# A minibinder for maleylacetoacetate isomerase, mutation by mutation

The surface this minibinder covered on maleylacetoacetate isomerase from Mucoromycotina was a patchwork of loops and helices, with lysines and arginines set among aromatic and aliphatic side chains. All structures and binding effects described here were computed, and none was measured.

Target sequence: MATSDQKFVLYGYFRSSATWRVRIALAWKGIKYEYKPINLVKGEQKTEAHMALNSFKQVPVLVLPDGTVLVQSTAILEYLEEAYPENPLLPKDLVQRAVTRSILSEIACDMQPLQNTKVTFYVSNDADKRTEWANYWLTNGFDALEKHLAKTAGSYCVGDQVTFADCCLVPMAYNGFRYKVDMNAYPNIIRVLDNLEKLDAFKAAHAHAQSDCLPELVGKSMKDQ

Starting binder, 63 residues: QSFSEQVEEYMEEGKKLGSEASEKFKREAYELFDEYAHGDDDDDDLEQKVLEEMKRLLEAAKN

Predicted starting complex, target first:
């Protein structure tokens, strides 16, 4: 990544759904950034700056060229859309913008929190039970999302334009495969995912293409976890 | 002792196991970290739960 006229820094984690949303948006808009993964495993990173950021316990964190710190992936997406309107991620039509944000909210507000670690560790100290919890609620969410996309999707989540909805769908679908949801039950979701995988921005943002990806995952599709 | 320092100590102890046990512990610990790093949590109880689970995984790998 050569420098742009803007020096962004993204703190995140390769498998973080929220970080992935921001990686897609940055790649889609052609914004260059320095990626600084949060690494909790000894032997990779032990700098004082890295350990201070680990205590922050939030990803993603986007640092703007002027040093301003933005948190919350959906707020970051909105900032990027307004500040960098070329290669838009929202439709121009007011109703289609609302539809896009409805799908974003369904994923980010309804589906994602039920499987966040704060929730799953409260539910159980048993990893198999945490997986069962995530599987159940992701299945519930994908059942509803599939019906929604049946009404809105063309090549992508909302017609034939890549939007915020696609930025949220891809990381959520990754968790569907990770937590053993029968994703083949969702033909509209699968079709949209297949289309998005072909796009350079989505390839570049893919969790398995990141510098902090586990060696055994490098080069594998989201279906091969 | 900080969370990161305790994590480092457990990971170093795991490296001293036989090769199969060490790989199993490493894989399980990494999945646990993957869960922990996933969201935007700032719950101190979560750190303690992660450390307790790491210790349990390490002890299981020794047997």
């Amino acid at each position: 990544m050569a420098t742009s006229d803007q020096k962004f820094v993204l703190y995140g984690y390769f498998r973080s759904s929220a970080t992935w949303r921001v990686r897609i948006a940055l790649a889609w808009k052609g914004i260059k950034y320095e990626y600084k993964p949060i690494n909790l495993v000894k032997g990779e990173q032990k700098t004082e700056a890295h350990m201070a950021l680990n205590s922050f316990k939030q990803v993603p964190v986007l640092v703007l060229p002027d040093g301003t710190v933005l948190v919350q992936s959906t707020a970051i997406l909105e900032y990027l859309e307004e500040a960098y309107p070329e290669n838009p991620l929202l439709p121009k039509d007011l109703v289609q913008r609302a539809v896009t944000r409805s799908i974003l909210s369904e994923i980010a507000c309804d589906m994602q929190p039920l499987q966040n670690t704060k929730v799953t560790f409260y539910v159980s100290n048993d990893a198999d039970k945490r997986t069962e919890w995530a599987n159940y609620w992701l299945t519930n969410g994908f059942d509803a999302l599939e019906k929604h996309l049946a009404k809105t999707a063309g090549s992508y989540c909302v017609g034939d334009q890549v939007t915020f909805a696609d930025c949220c769908l891809v990381p959520m679908a990754y968790n569907g495969f990770r937590y053993k949801v029968d994703m083949n039950a969702y033909p509209n979701i699968i079709r949209v995912l297949d289309n998005l995988e072909k796009l350079d921005a989505f390839k570049a943002a893919h969790a398995h293409a990141q510098s902090d990806c586990l060696p055994e995952l490098v080069g594998k599709s989201m279906k091969d976890q | 002792q900080s969370f990161s320092e305790q994590v480092e100590e457990y990971m170093e102890e795991g490296k001293k196991l036989g090769s199969e046990a060490s790989e199993k512990f490493k894989r399980e610990a990494y999945e646990l970290f993957d869960e922990y790093a996933h969201g935007d949590d700032d719950d101190d109880d979560l750190e303690q739960k992660v450390l307790e689970e790491m210790k349990r995984l390490l002890e299981a790998a020794k047997n």

Each step mutated the parent sequence, meaning the best design up to that point, and was compared with it.

## Step 1: D41E

Predicted affinity after D41E stood above that of the starting design. The start could not be placed reliably on the target, so Asp41 offered no contacts for comparison. In the variant, Glu41, in a binder loop, formed a salt bridge with target Lys118. Glutamate carries the same charge as aspartate one methylene farther out, and that reach plausibly suited the lysine. This variant became the parent sequence.

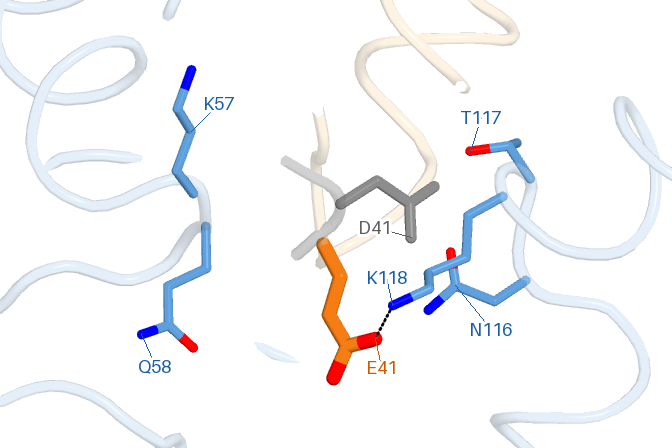
D41E near target Lys57, Gln58, Asn116, Thr117 and Lys118, with the old side chain gray, the new one orange and target residues blue. These views use one predicted model apiece and draw its polar contacts as dashes; the text counts only contacts that most of the models share.

## Step 2: L32I

The computed verdict on L32I was that binding worsened greatly. Leu32, in the binder's second helix, had rested against target Phe121; with isoleucine, no dependable complex emerged. The two side chains are isomers, but isoleucine branches next to the backbone, which may have suited both the helix and the aromatic ring less well. Leu32 stayed.

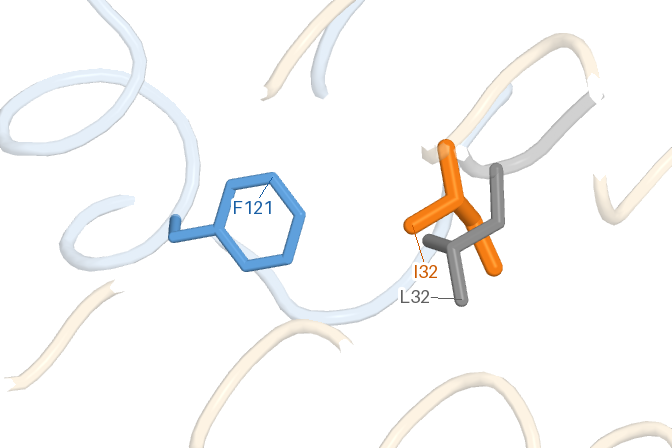
L32I beside target Phe121.

## Step 3: E8Q and G39S

Per the model, E8Q with G39S probably impaired recognition of the target. Glu8, in the binder's first helix, had no lasting partner, whereas Gln8 hydrogen-bonded to the backbone of target Leu40 and lay against Gln45. In the binder loop, Gly39 had grazed target Val59, Asn116 and Thr117, and Ser39 settled on Thr117.

Meanwhile, binder His38 lost its hydrogen bond and packing with target Tyr179. Replacing a flexible glycine may have strained the loop, but neither mutation was tested alone, so the cause remained open. Both were dropped.

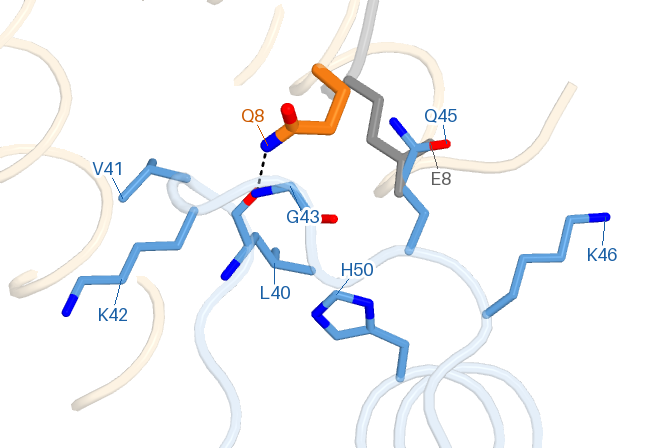
E8Q near target Leu40, Val41, Gln45, Lys46 and His50.

## Step 4: F33L

With F33L introduced, the binder's modelled affinity held about steady. Phe33, in the second helix, had leaned on target Val41, and Leu33 leaned on neighbouring Leu40 instead. One hydrophobic contact apparently replaced another, suggesting that this aliphatic patch did not require an aromatic partner. The parent sequence was unchanged.

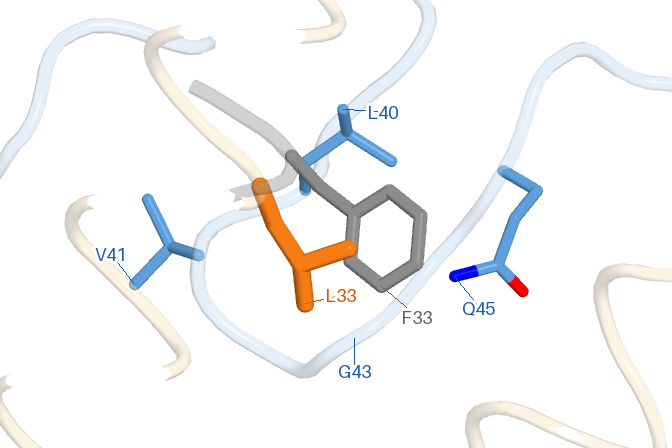
F33L near target Leu40, Val41, Gly43 and Gln45.

## Step 5: D42I

Here D42I lowered predicted binding. Asp42, in the binder loop, had both packed against target Lys57 and shared a backbone-to-backbone hydrogen bond with it. Ile42 kept only the hydrogen bond, and binder Asp34 stopped packing against target Arg15. A side chain branched at the beta carbon may have fitted this loop poorly. The mutation was set aside.

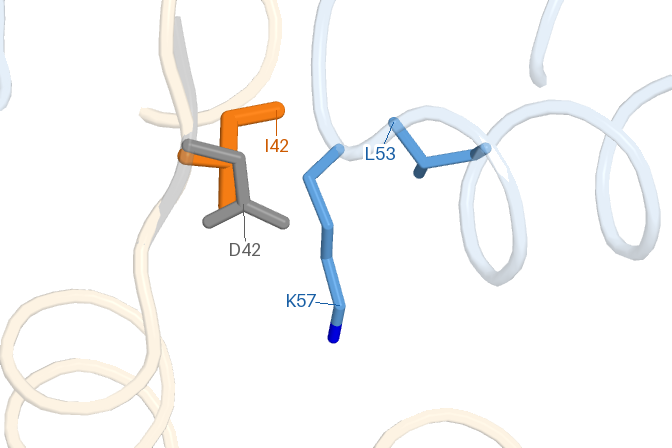
D42I beside target Leu53 and Lys57.

## Step 6: R56H

Expected affinity after R56H stood below that of the parent sequence. Arg56, in the binder's third helix, had only brushed target Asn125, and the shorter histidine found no consistent partner. Binder His38 also lost its hydrogen bond and packing with target Tyr179. Since the local contact was so light, the cost may have come from a shift in how the binder sat. Arg56 was retained.

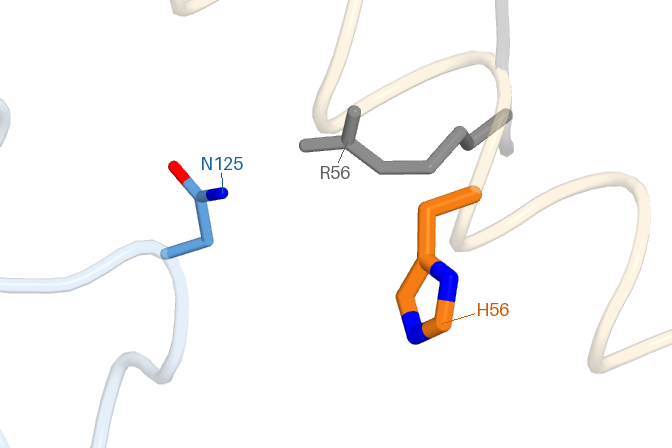
R56H beside target Asn125.

## Step 7: D34Q

The verdict on D34Q was much worse predicted binding. Asp34, in the binder's second helix, had formed salt bridges with target Arg15 and Arg178, hydrogen-bonded to Tyr13, and packed against Tyr13 and Arg15. The glutamine variant had no trustworthy placement. An amide can still hydrogen-bond but cannot offset the charge of nearby arginines, so losing the carboxylate probably mattered, perhaps along with the added length. Asp34 stayed.

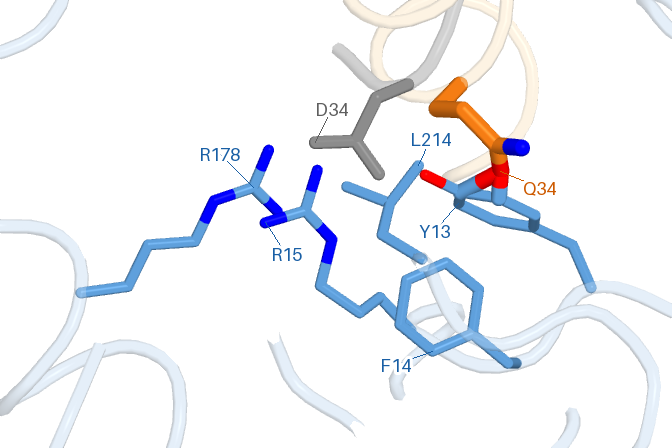
D34Q among target Tyr13, Phe14, Arg15, Arg178 and Leu214.

## Step 8: E8R

According to the model, E8R probably left recognition of the target intact. Neither glutamate nor arginine at this first-helix position held a steady contact, although binder Phe33 gained packing against target Ile38 and Asn39. Tolerance of a full charge reversal suggested that charge mattered little here. The parent sequence kept Glu8.

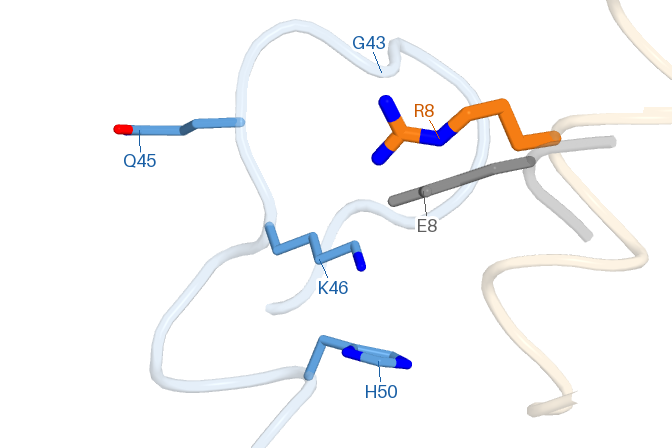
E8R near target Gly43, Gln45, Lys46 and His50.

## Step 9: L46E

With L46E introduced, computed affinity fell steeply. Leu46, in the binder's third helix, had nestled against target Thr117 and Phe121, and the glutamate variant could not be positioned with confidence. Burying a carboxylate against a largely nonpolar surface means stripping away its water with little in return, which likely explained the loss. Leu46 was kept.

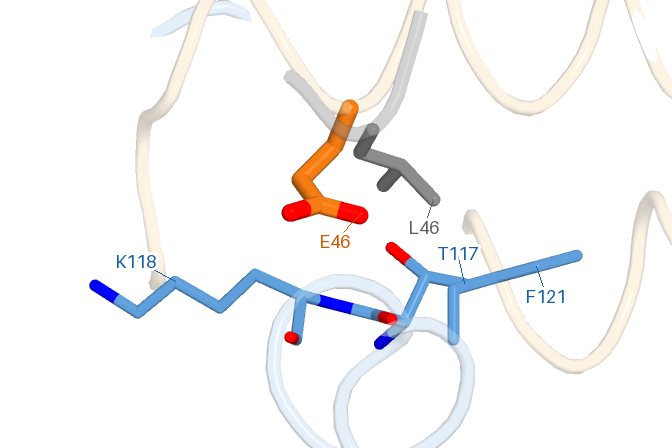
L46E beside target Thr117, Lys118 and Phe121.

## Step 10: E53Y

Here E53Y weakened modelled binding. Glu53, in the binder's third helix, had made only glancing contact with target Asn125 and Arg130. Tyr53 hydrogen-bonded to the backbones of target Phe121 and Ser124 and packed against Phe121 and Asn125, while binder Glu35 gained packing with target Arg130.

However, binder Asp40 lost its hydrogen bond to the backbone of target Ala18, and binder Glu47 lost its salt bridge with target Lys57. The bulky ring may have gained its local contacts by tilting the binder away from others. It was not carried forward.

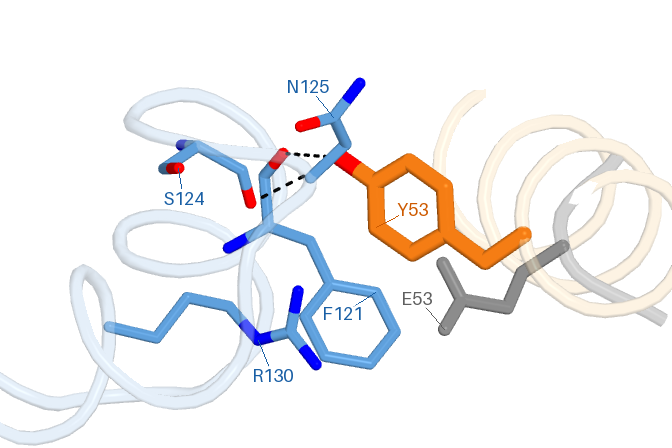
E53Y among target Phe121, Ser124, Asn125 and Arg130.

## Step 11: E8D

Predicted affinity after E8D stood far below that of the parent sequence. Binder Glu8 had no stable contact to lose, yet the variant yielded no reliable complex, so the contacts did not explain the result. Aspartate favors helices less than glutamate or the tolerated arginine does, and it might have unsettled the first helix. Glu8 remained.

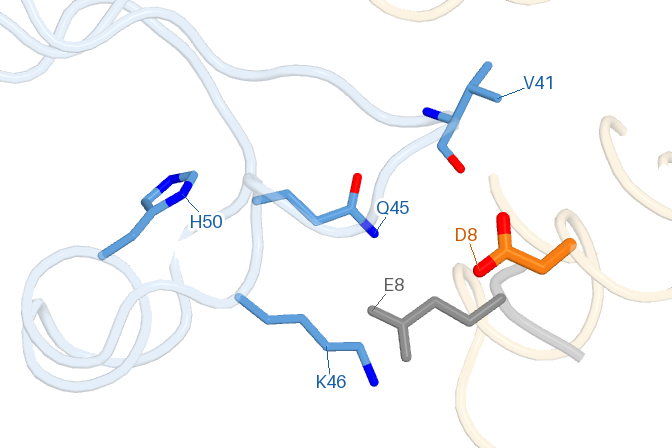
E8D near target Val41, Gln45, Lys46 and His50.

## Step 12: F3L and F33Y

For F3L with F33Y, the computed verdict was sharply worsened binding. Phe3, in the binder's first helix, had lain against target Leu40, and Phe33, in the second, against target Val41. The double mutant had no convincing bound arrangement. It removed a ring and added a polar hydroxyl at the same hydrophobic patch, and this step could not separate those effects. Neither mutation was kept.

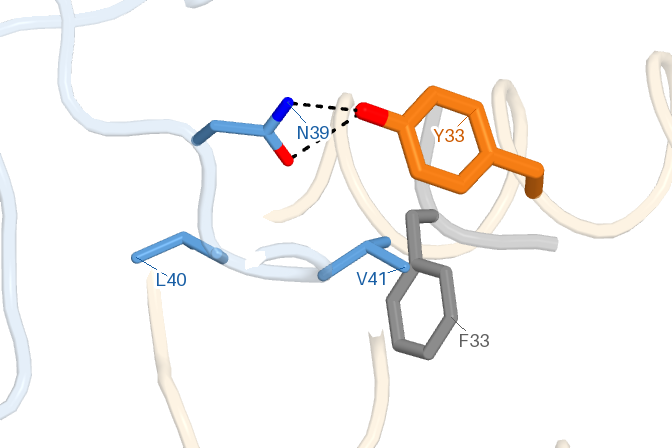
F33Y beside target Asn39, Leu40 and Val41.

## Step 13: F3L

Per the model, F3L alone probably impaired recognition severely. Where binder Phe3 had met target Leu40, the leucine variant gave no dependable placement. F3L was therefore enough to produce a loss like that in step 12, leaving the effect of Tyr33 unknown. The larger phenylalanine may have supported the target contact, the packing of the binder's own helices, or both. Phe3 stayed.

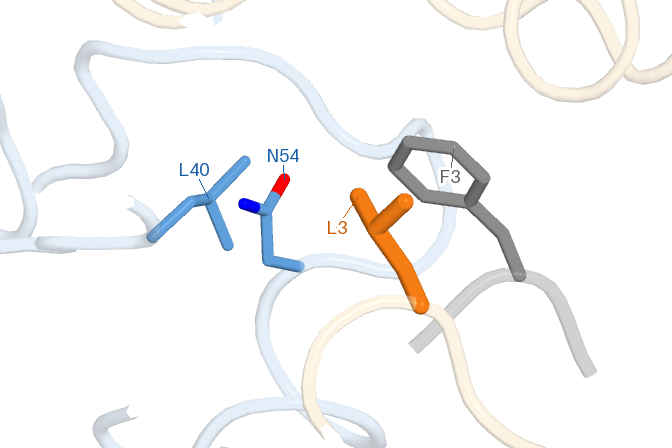
F3L near target Leu40 and Asn54.

## Step 14: H38S

With H38S introduced, predicted affinity rose greatly. His38, at the end of the binder's second helix, had hydrogen-bonded to target Asn175, Arg178, Tyr179 and the backbone of Arg15, while packing against Arg15, Arg178 and Tyr179. Ser38 kept just the hydrogen bond to Arg178, and binder Glu35 gained packing against target Arg130.

A well-connected residue is not necessarily a comfortable one. The imidazole may have crowded this arginine-rich site, whereas a small hydroxyl could bond there and let the helix settle. H38S joined D41E in the parent sequence.

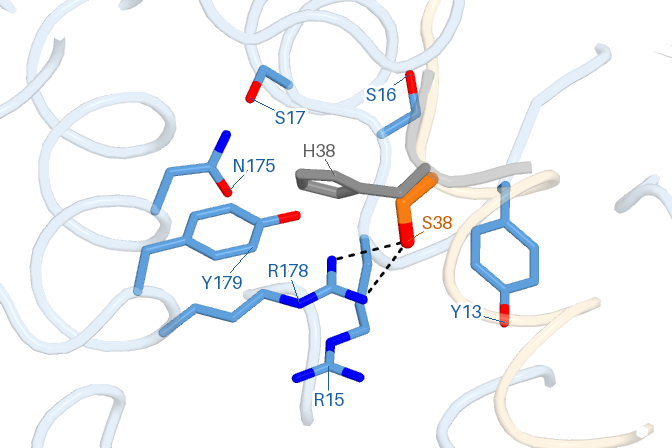
H38S among target Tyr13, Arg15, Asn175, Arg178 and Tyr179.

## Step 15: D42H

Here D42H kept expected binding roughly steady. In the binder loop, His42 preserved the backbone hydrogen bond with target Lys57 but packed against Val59 instead of Lys57. Binder Glu35 lost its packing with target Arg130, and binder Asp40 lost hydrogen bonds to target Ser16 and the Ala18 backbone. Gains and losses seemed to cancel, and the parent sequence was unchanged.

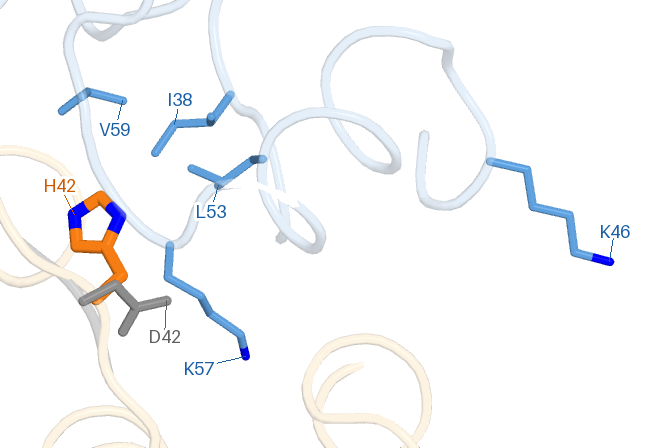
D42H near target Ile38, Lys46, Leu53, Lys57 and Val59.

## Step 16: F33L and D42H

Modelled affinity after F33L and D42H together stood above that of the parent sequence. Binder His42 kept the backbone hydrogen bond and now lay against both target Lys57 and Val59, while binder Asp40 gained packing with target Asn116. Binder Leu33 merely skimmed target Leu40, where Phe33 had rested on Val41. Binder Phe3 and Tyr36 no longer packed against target Leu40, nor binder Asp34 against target Arg15.

Each mutation had been about neutral alone, although F33L was tested before Ser38 was present. The gain thus appeared to belong to the combination, perhaps because a smaller residue at 33 let the loop seat more closely. Both were carried forward.

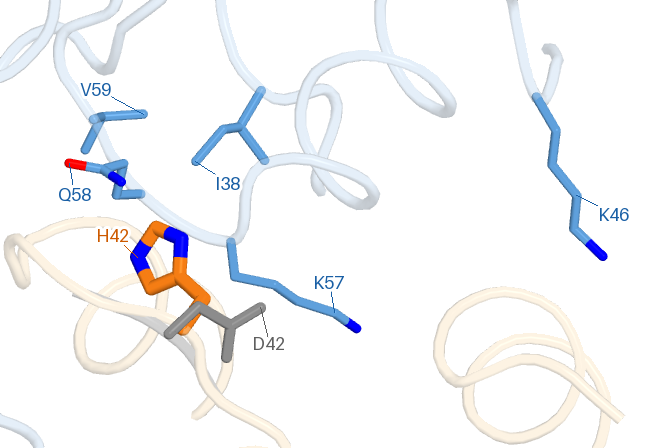
D42H near target Ile38, Lys46, Lys57, Gln58 and Val59.

## Step 17: H42I

The verdict on H42I was far weaker predicted binding. Binder Ile42 retained the backbone hydrogen bond and packing with target Lys57 but gave up Val59. Binder Asp40 traded its packing with target Asn116 for hydrogen bonds to Ser16 and the Ala18 backbone, plus packing against Ala18. Packing also disappeared between binder Ala37 and target Ile38, and between binder Lys49 and target Tyr122.

As in step 5, beta branching may have distorted the loop, with effects that spread into the adjoining helices. His42 was retained.

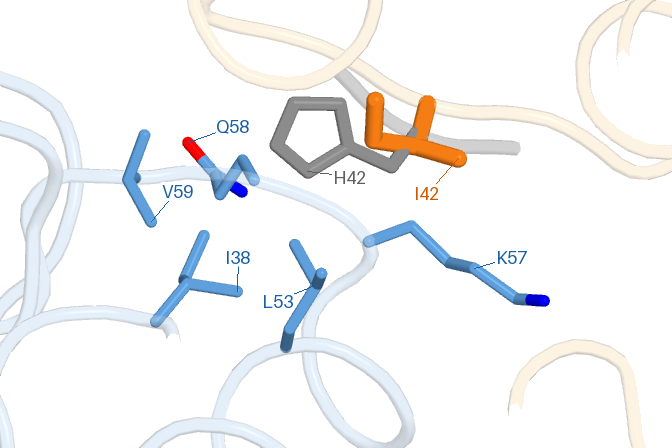
H42I near target Ile38, Leu53, Lys57, Gln58 and Val59.

## The resulting design

The best design overall was that of step 16, carrying F33L, H38S, D41E and D42H. Its predicted binding was far better than that of the start.

Final sequence: QSFSEQVEEYMEEGKKLGSEASEKFKREAYELLDEYASGDEHDDDLEQKVLEEMKRLLEAAKN

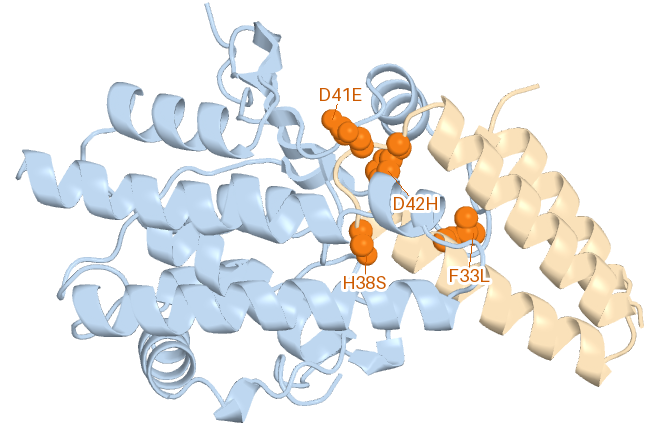
The whole final complex, with the target pale blue, the binder pale orange and the side chains that differ from the start as orange spheres.

## What this target wants from a binder

The predictions favored acidic side chains facing the target's basic ones. Binder Asp34 paired with target Arg15 and Arg178, and binder Glu41, preferred over aspartate, reached target Lys118. In the final model, binder Glu35 and Glu53 also bridged to target Arg130, and binder Asp44 and Glu47 to target Lys57, though of these only position 53 was varied.

Around target Phe121, the predictions favored leucines at binder positions 32 and 46, accompanied by Lys49 and Val50. They also preferred a small hydrogen-bonding serine at 38, facing target Arg178. The binder loop paired its backbone with target Lys57 and Val59, and did best with histidine at 42 combined with leucine at 33. Binder Phe3 and Arg56 each outperformed the replacement tried.

The changes to avoid, on these predictions, were isoleucine at 32 or 42, a neutral amide at 34, a carboxylate at 46, tyrosine at 53, aspartate at 8, and the pairing of E8Q with G39S. Extra contacts at a mutated position were a poor guide to modelled affinity unless the rest of the interface was examined too.